The target is the head-tail adaptor protein from Rhodobacterales.

Target sequence: MIRAGNMREQIKFERKTETVQPSGAVQVLWQHEQTMRAELVQESAEAFLSGVERTEDRKVFRLWACDWITTELHLIHDGYTYRIAKVLPIDRLCIELHCVNAVDEVQL

Starting nanobody sequence: QVQLQESGGGVVGPGGSLRLACAFSGRISGINMIAWFRQTPGEERDFVAAILSRSGRPSYGDFVEGRFTITRDNAKNTVNLQMNFLKPEDTADYYCAAIYGDLPMEESLYWGQGTQVTVSS

This is the structural model for those sequences.
């Protein structure tokens, strides 16, 4: 069988680091944690009725089981940043990540 | 990518113990977990145990029932499966597998050649 390419999604994880500067200000940095491959199981855009139209980009990824991935990490896919709303075990070998694009949520 | 070599298989009586080893070499970066599977003729491979590369957290198939222990020796690049209280039902070819988290799903799983475990009276 000839495959034109196993088009699997590349996802990157970032971890938040906070430091207190000598001035007392808090510096926030998102630092690269790791790159993984995942299956994009679902994606959608939703509009909410609230007097102002909202568009929310949602994605579900399936990947090999990890216990270092938490909802505190950010996920980068195709240059867009997502927050991880849920980390769900699927079986002993895989998890699903339910993700929401954080940038699209702030339009009001 | 990775090369895997199993060892430690053999013949034991019921209730006996064996210790399987999986030595791995080659590309080790990107391996998300090392796992053991087993197969009897005419059946699909069954999950036995896995150990996550970063945390060392183990997981086990339901049939293990606390009888097996998977451990990792990073200095020797080996993963061991201690099998205790062996039953005739545990007779199978046991395979070590490496699972890459940074490769597409279809290209992420690499198998060793297997080692036979026989539990007989």
């Amino acid at each position: 069988m000839i495959r034109a390419g196993n088009m699997r999604e590349q996802i990157k994880f970032e971890r938040k680091t906070e430091t207190v500067q000598p001035s007392g200000a808090v510096q926030v940095l998102w630092q690269h944690e790791q790159t993984m491959r995942a299956e994009l199981v679902q994606e959608s855009a939703e509009a909410f009725l609230s007097g102002v139209e909202r568009t929310e980009d949602r994605k579900v990824f399936r990947l090999w089981a990890c216990d270092w991935i938490t909802t505190e990490l950010h996920l980068i896919h195709d240059g867009y940043t997502y927050r991880i709303a849920k980390v769900l075990p699927i079986d002993r070998l895989c998890i699903e990540l339910h993700c929401v694009n954080a940038v699209d949520e702030v339009q009001l | 990518q990775v090369q895997l070599q199993e060892s430690g298989g053999g013949v034991v009586g019921p209730g006996g113990s064996l210790r399987l080893a999986c030595a791995f070499s080659g590309r080790i970066s990107g391996i998300n977990m090392i796992a053991w599977f087993r197969q009897t003729p005419g059946e699909e491979r069954d999950f036995v145990a896995a150990i996550l590369s970063r945390s060392g957290r183990p997981s086990y198939g339901d049939f293990v029932e606390g009888r097996f222990t998977i451990t990792r020796d990073n200095a020797k690049n080996t993963v061991n499966l201690q099998m205790n209280f062996l039953k005739p039902e545990d007779t199978a070819d046991y395979y070590c597998a490496a699972i890459y988290g940074d490769l597409p799903m279809e290209e992420s799983l690499y198998w060793g050649q297997g080692t036979q475990v026989t539990v007989s009276s």

All structures and outcomes described here are computed predictions, and none has been measured in an experiment.

The first step changes the binder's S to R at position 108, in CDR3, and the design ranks far worse. The serine hydrogen-bonds to target W64, whereas the arginine variant cannot be placed reliably on the target. A long, charged side chain may not fit here, and the starting sequence remains the working design.

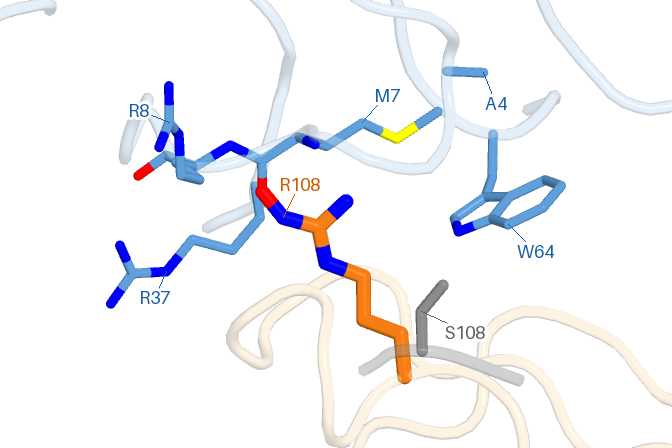
S to R at position 108 near target R8, R37 and W64, with the old side chain gray, the new one orange and target residues blue. Only one of the repeated predictions is pictured each time, with dashes for its possible hydrogen bonds; the text follows the consensus of the predictions, so the two can differ.

Next come L to W at position 52 and Y to F at position 100, and the modelled interface deteriorates sharply. Binder L52, in CDR2, rests against target D67, while Y100 hydrogen-bonds through its backbone to target W64. The variant has no dependable binding geometry. Because phenylalanine retains that backbone, the bulky tryptophan is the likelier cause, though neither change is isolated.

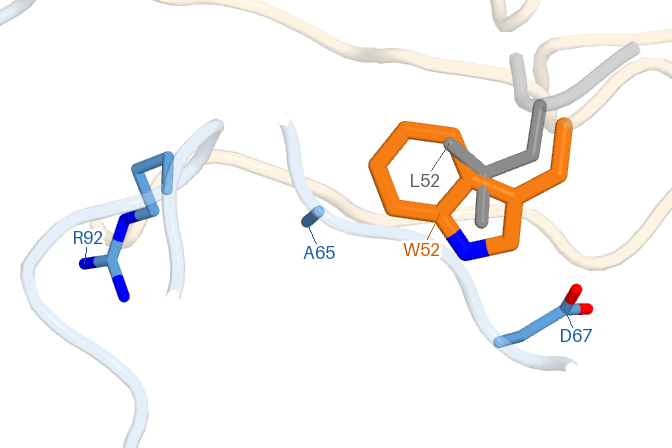
L to W at position 52, beside target A65, D67 and R92.

Combining Y to R at position 100 with L to K at position 103 is predicted to be harmless, but is not carried forward. Position 100 loses its backbone bond to target W64, and position 103 only grazes target R37 before and after. Neither side chain appears central to the interface.

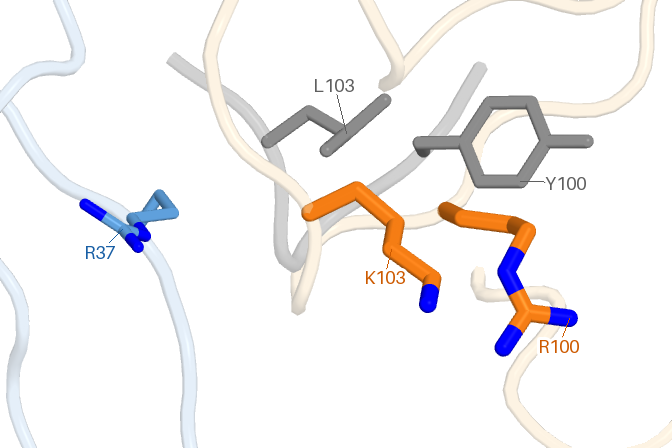
Y to R at position 100 and L to K at position 103, with target R37.

With N to F at position 32 and L to W at position 103, the design ranks much lower and its placement becomes uncertain. Binder N32, in CDR1, hydrogen-bonds to the backbone of target A65, which a phenylalanine side chain cannot do. L103 has little contact to lose, but this step cannot separate the two effects.

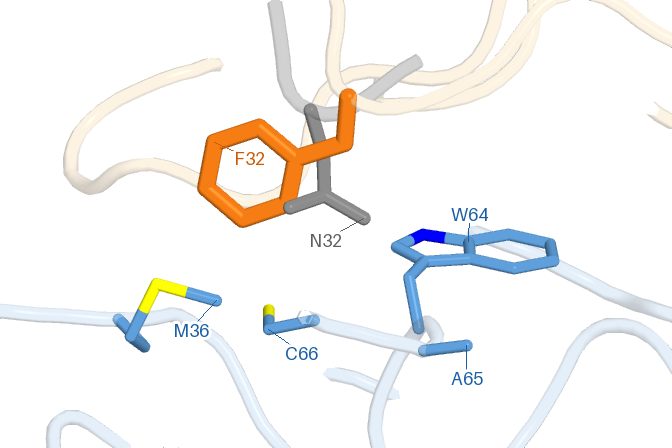
N to F at position 32, near target M36, W64, A65 and C66.

Changing L to F at position 52 and M to L at position 105 ranks worse. Binder F52 keeps the contact with target D67 and adds A65, and binder F37 reaches target L93. Position 105 keeps target R8 but trades W64 for G5 and N6. Touching more residues does not by itself make a better design.

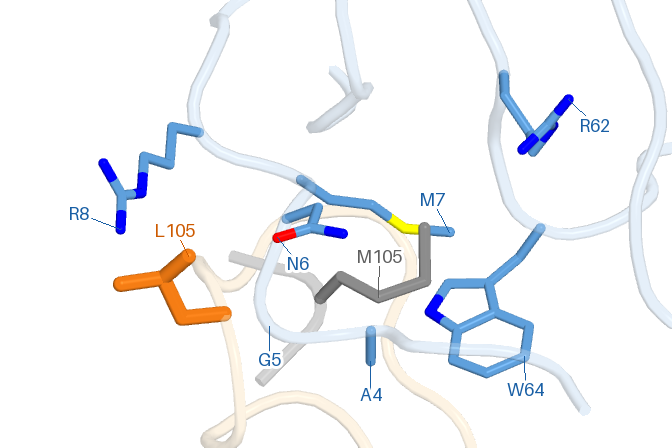
M to L at position 105, among target G5, N6, R8 and W64.

S to Y at position 108 is predicted to be harmful. Tyrosine has a hydroxyl like the one serine offers target W64, but carries it much farther from the backbone, and no reliable complex emerges.

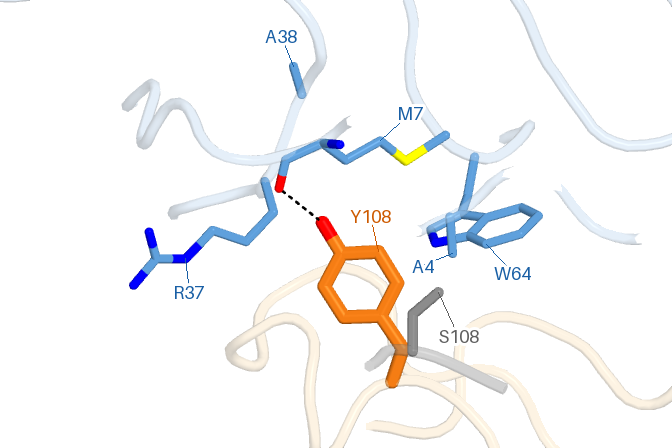
S to Y at position 108, near target A4, M7, R37 and W64.

S to F at position 108 also ranks lower. The hydroxyl that bonds to target W64 is gone, and the binder's placement is again unresolved. With arginine, tyrosine and phenylalanine all faring poorly, the site seems to prefer a small polar residue.

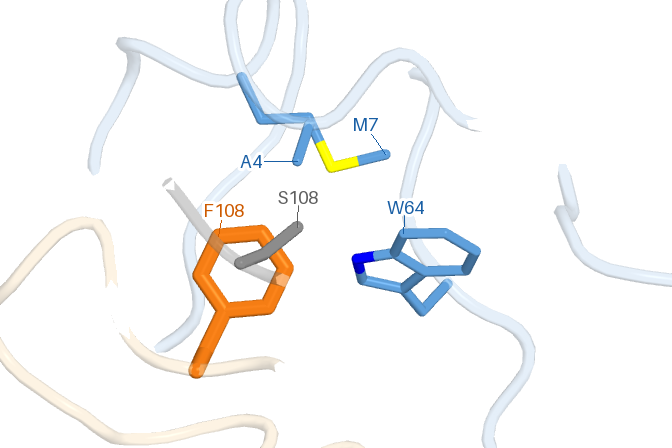
S to F at position 108, beside target A4, M7 and W64.

Pairing L to A at position 103 with M to L at position 105 leaves the ranking about level, and the working design stands. Position 103 still just brushes target R37, while position 105 moves from target R8 and W64 to G5, N6 and M7. Leucine's tolerance here suggests that F52 caused the earlier decline.

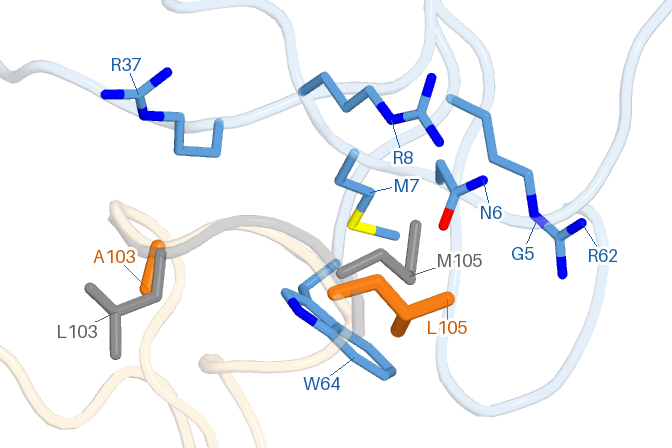
L to A at position 103 and M to L at position 105, with target G5, N6, M7 and R37.

After D to L at position 102 and M to Y at position 105, the modelled interface deteriorates. Binder D102 lies at the edge of target T35 and R37, and M105 leans on target R8 and W64. The variant cannot be positioned with confidence, so lost charge and added bulk both remain possible causes.

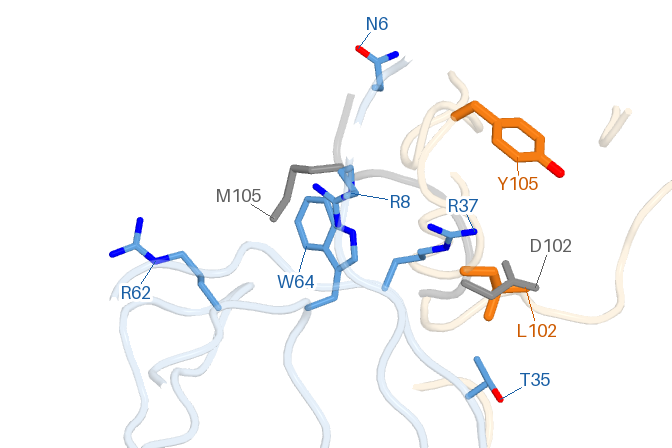
D to L at position 102 and M to Y at position 105, overlaid on the earlier pose near target R8, T35, R37 and W64.

The next step, E to D at position 106, ranks better and becomes the working design. The glutamate only skims target N6, whereas the aspartate forms a salt bridge with target R8. The charge is the same, so the shorter side chain probably positions it better.

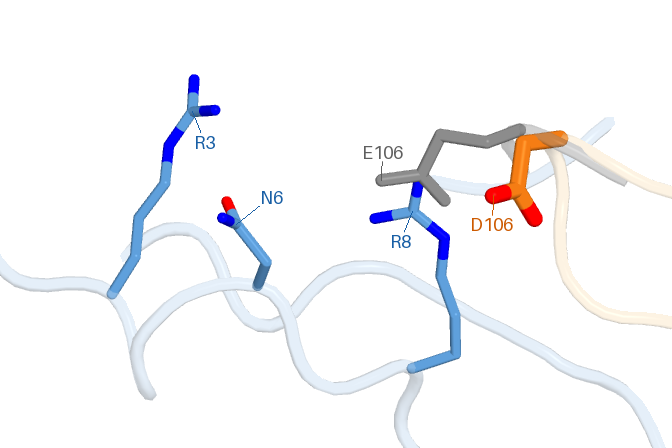
E to D at position 106, with target R3, N6 and R8.

L to N at position 52, together with D to E at position 106, ranks far lower and yields no trustworthy complex. It replaces the leucine lying against target C66 and D67 with a polar residue and removes the aspartate paired with target R8. Both losses may contribute.

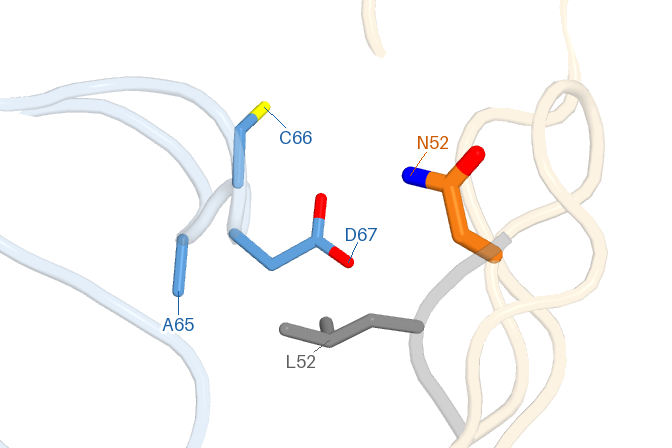
L to N at position 52, beside target A65, C66 and D67.

On its own, L to W at position 103 ranks about the same and is not kept. Where leucine hardly meets target R37, tryptophan covers target R8 to Q10 and T35 to R37, with a backbone bond to T35. Other contacts rearrange, and the loss of P104 against target R8 and M105 against target W64 may offset the gains. This tolerance points to F32 as the problem in the earlier pairing.

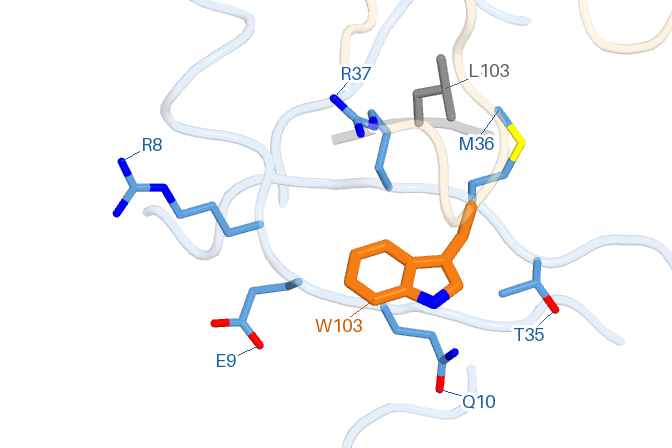
L to W at position 103, with the old binder overlaid on the new pose near target R8, Q10, T35 and R37.

P to D at position 104 is predicted to be harmful. Proline sits against target R8, but aspartate finds no lasting partner. The binder shifts, bringing L103 onto target Q10 and R37 and taking M105 off target W64. The rigid proline may help shape CDR3.

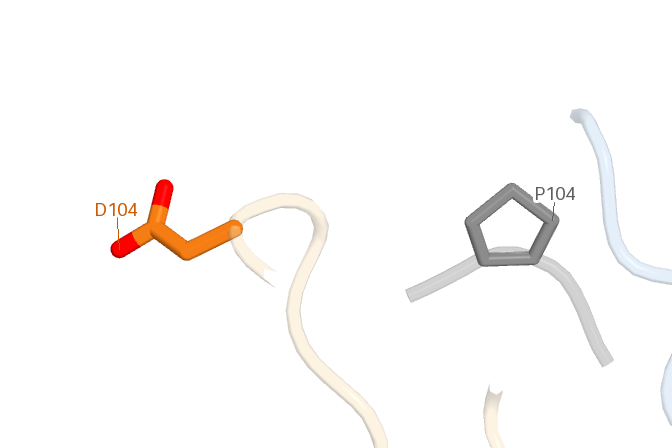
P to D at position 104, with the old binder overlaid on the new pose.

With P to I at position 104, the design again ranks worse. Isoleucine contacts target R37 instead of R8, and despite new contacts near the target's N-terminus, binder M105 and S108 both lose target W64. A nonpolar side chain alone apparently cannot replace proline's geometry.

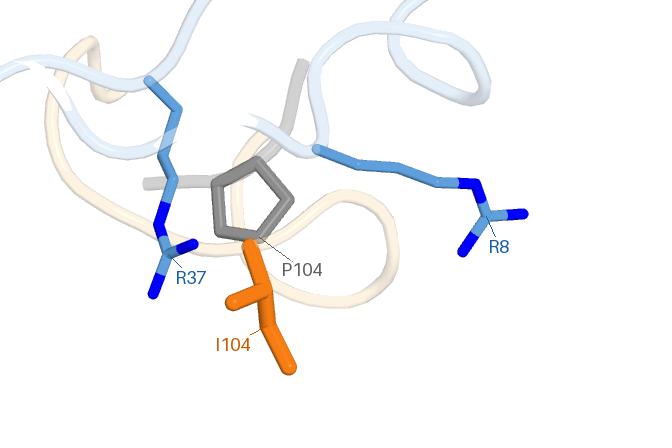
P to I at position 104, beside target R8 and R37.

M to G at position 105 improves the modelled interface and joins the working design. Methionine's contact with target W64 gives way to a backbone-to-backbone hydrogen bond with target M7. Binder F37 and L109 now meet target I2, and binder E44 meets target M1, although P104 leaves target R8. Removing the side chain plausibly lets the loop approach more closely.

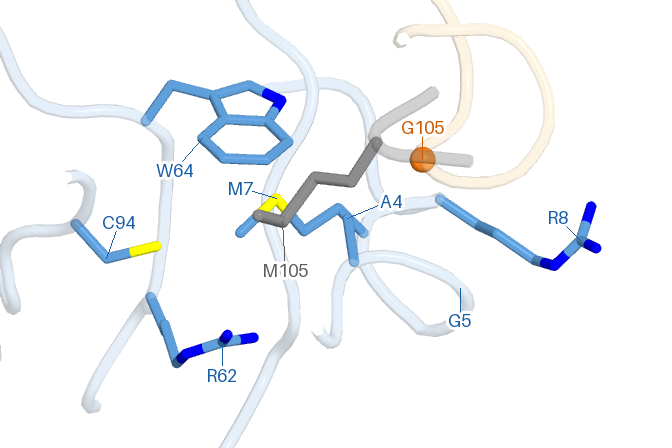
M to G at position 105, among target G5, M7, R8 and W64.

R to D at position 54 with L to F at position 109 ranks higher, and both are carried forward. Binder R54 has a salt bridge with target E33 and a hydrogen bond to Q34, but sits near the like-charged target R15. D54 instead lies along target C66 to W68 and bonds to the backbone of D67 and W68, despite D67's negative charge. Position 109 extends its reach from target I2 to A4 and W64, and binder N32 also engages W64. Neither change can be credited separately.

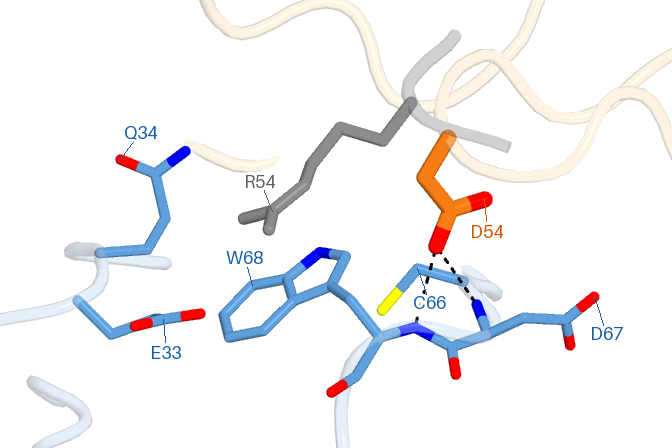
R to D at position 54, with target E33, Q34, C66, D67 and W68.

Introducing P to R at position 104 and G to R at position 105 is predicted to be very harmful, leaving no credible binding arrangement. In the working design, proline nestles against target R8 and R37, and glycine bonds to target M7. Two arginines probably bring both crowding and charge repulsion.

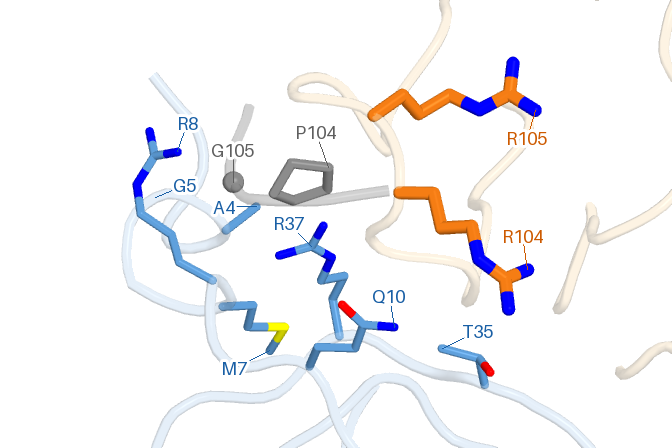
P to R at position 104 and G to R at position 105, overlaid on the earlier pose near target M7, R8 and R37.

Y to Q at position 100 makes little difference to the ranking and is not adopted. Tyrosine now scarcely reaches target W64, and glutamine has no stable contact. Binder S59 gains a bond to the backbone of target R92, while D54 loses target C66.

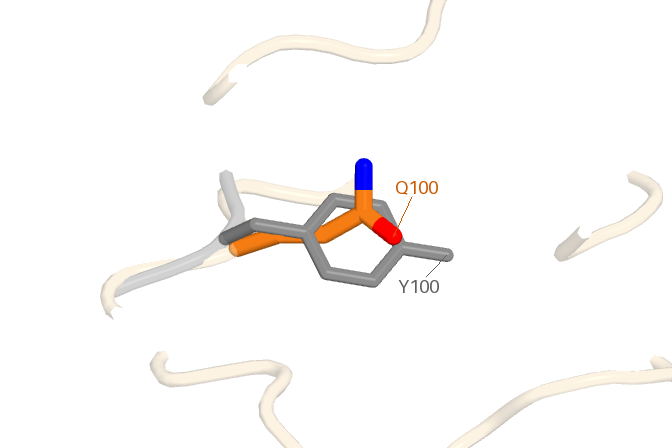
Y to Q at position 100 of the binder.

The best design overall carries R to D at position 54, M to G at position 105, E to D at position 106 and L to F at position 109. It ranks far better than the start, and its interface is predicted with confidence.

Final sequence: QVQLQESGGGVVGPGGSLRLACAFSGRISGINMIAWFRQTPGEERDFVAAILSDSGRPSYGDFVEGRFTITRDNAKNTVNLQMNFLKPEDTADYYCAAIYGDLPGDESFYWGQGTQVTVSS

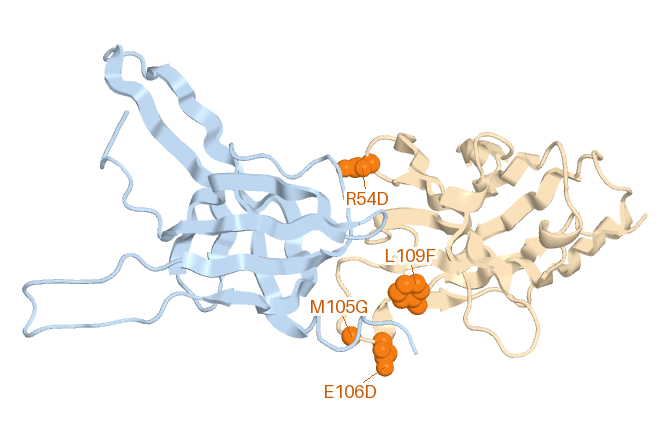
The final complex, with the target pale blue, the binder pale orange and side chains that differ from the start as orange spheres.

Against this target, the predictions favor surrounding target W64 with binder N32, M33, I99 and F109, a hydrogen-bonding amide backed by nonpolar side chains. In CDR3, they favor glycines at 101 and 105 for backbone bonds to target R37 and M7, proline at 104, a short acid at 106 and a small serine at 108. Along target A65 to W68, they favor leucine at 52 beside the polar binder residues D54, S55 and R57. Framework F47, Y60 and D62 hold the target's R92 and L93 loop, although alternatives there are untested.

Binder positions 100 and 103 tolerate variety without evident benefit. The predictions argue against large residues at 108 and replacing proline 104. On the less direct evidence of paired changes, they also disfavor phenylalanine at 32, aromatics or asparagine at 52, and arginines at 104 and 105, beside the target's own R8 and R37.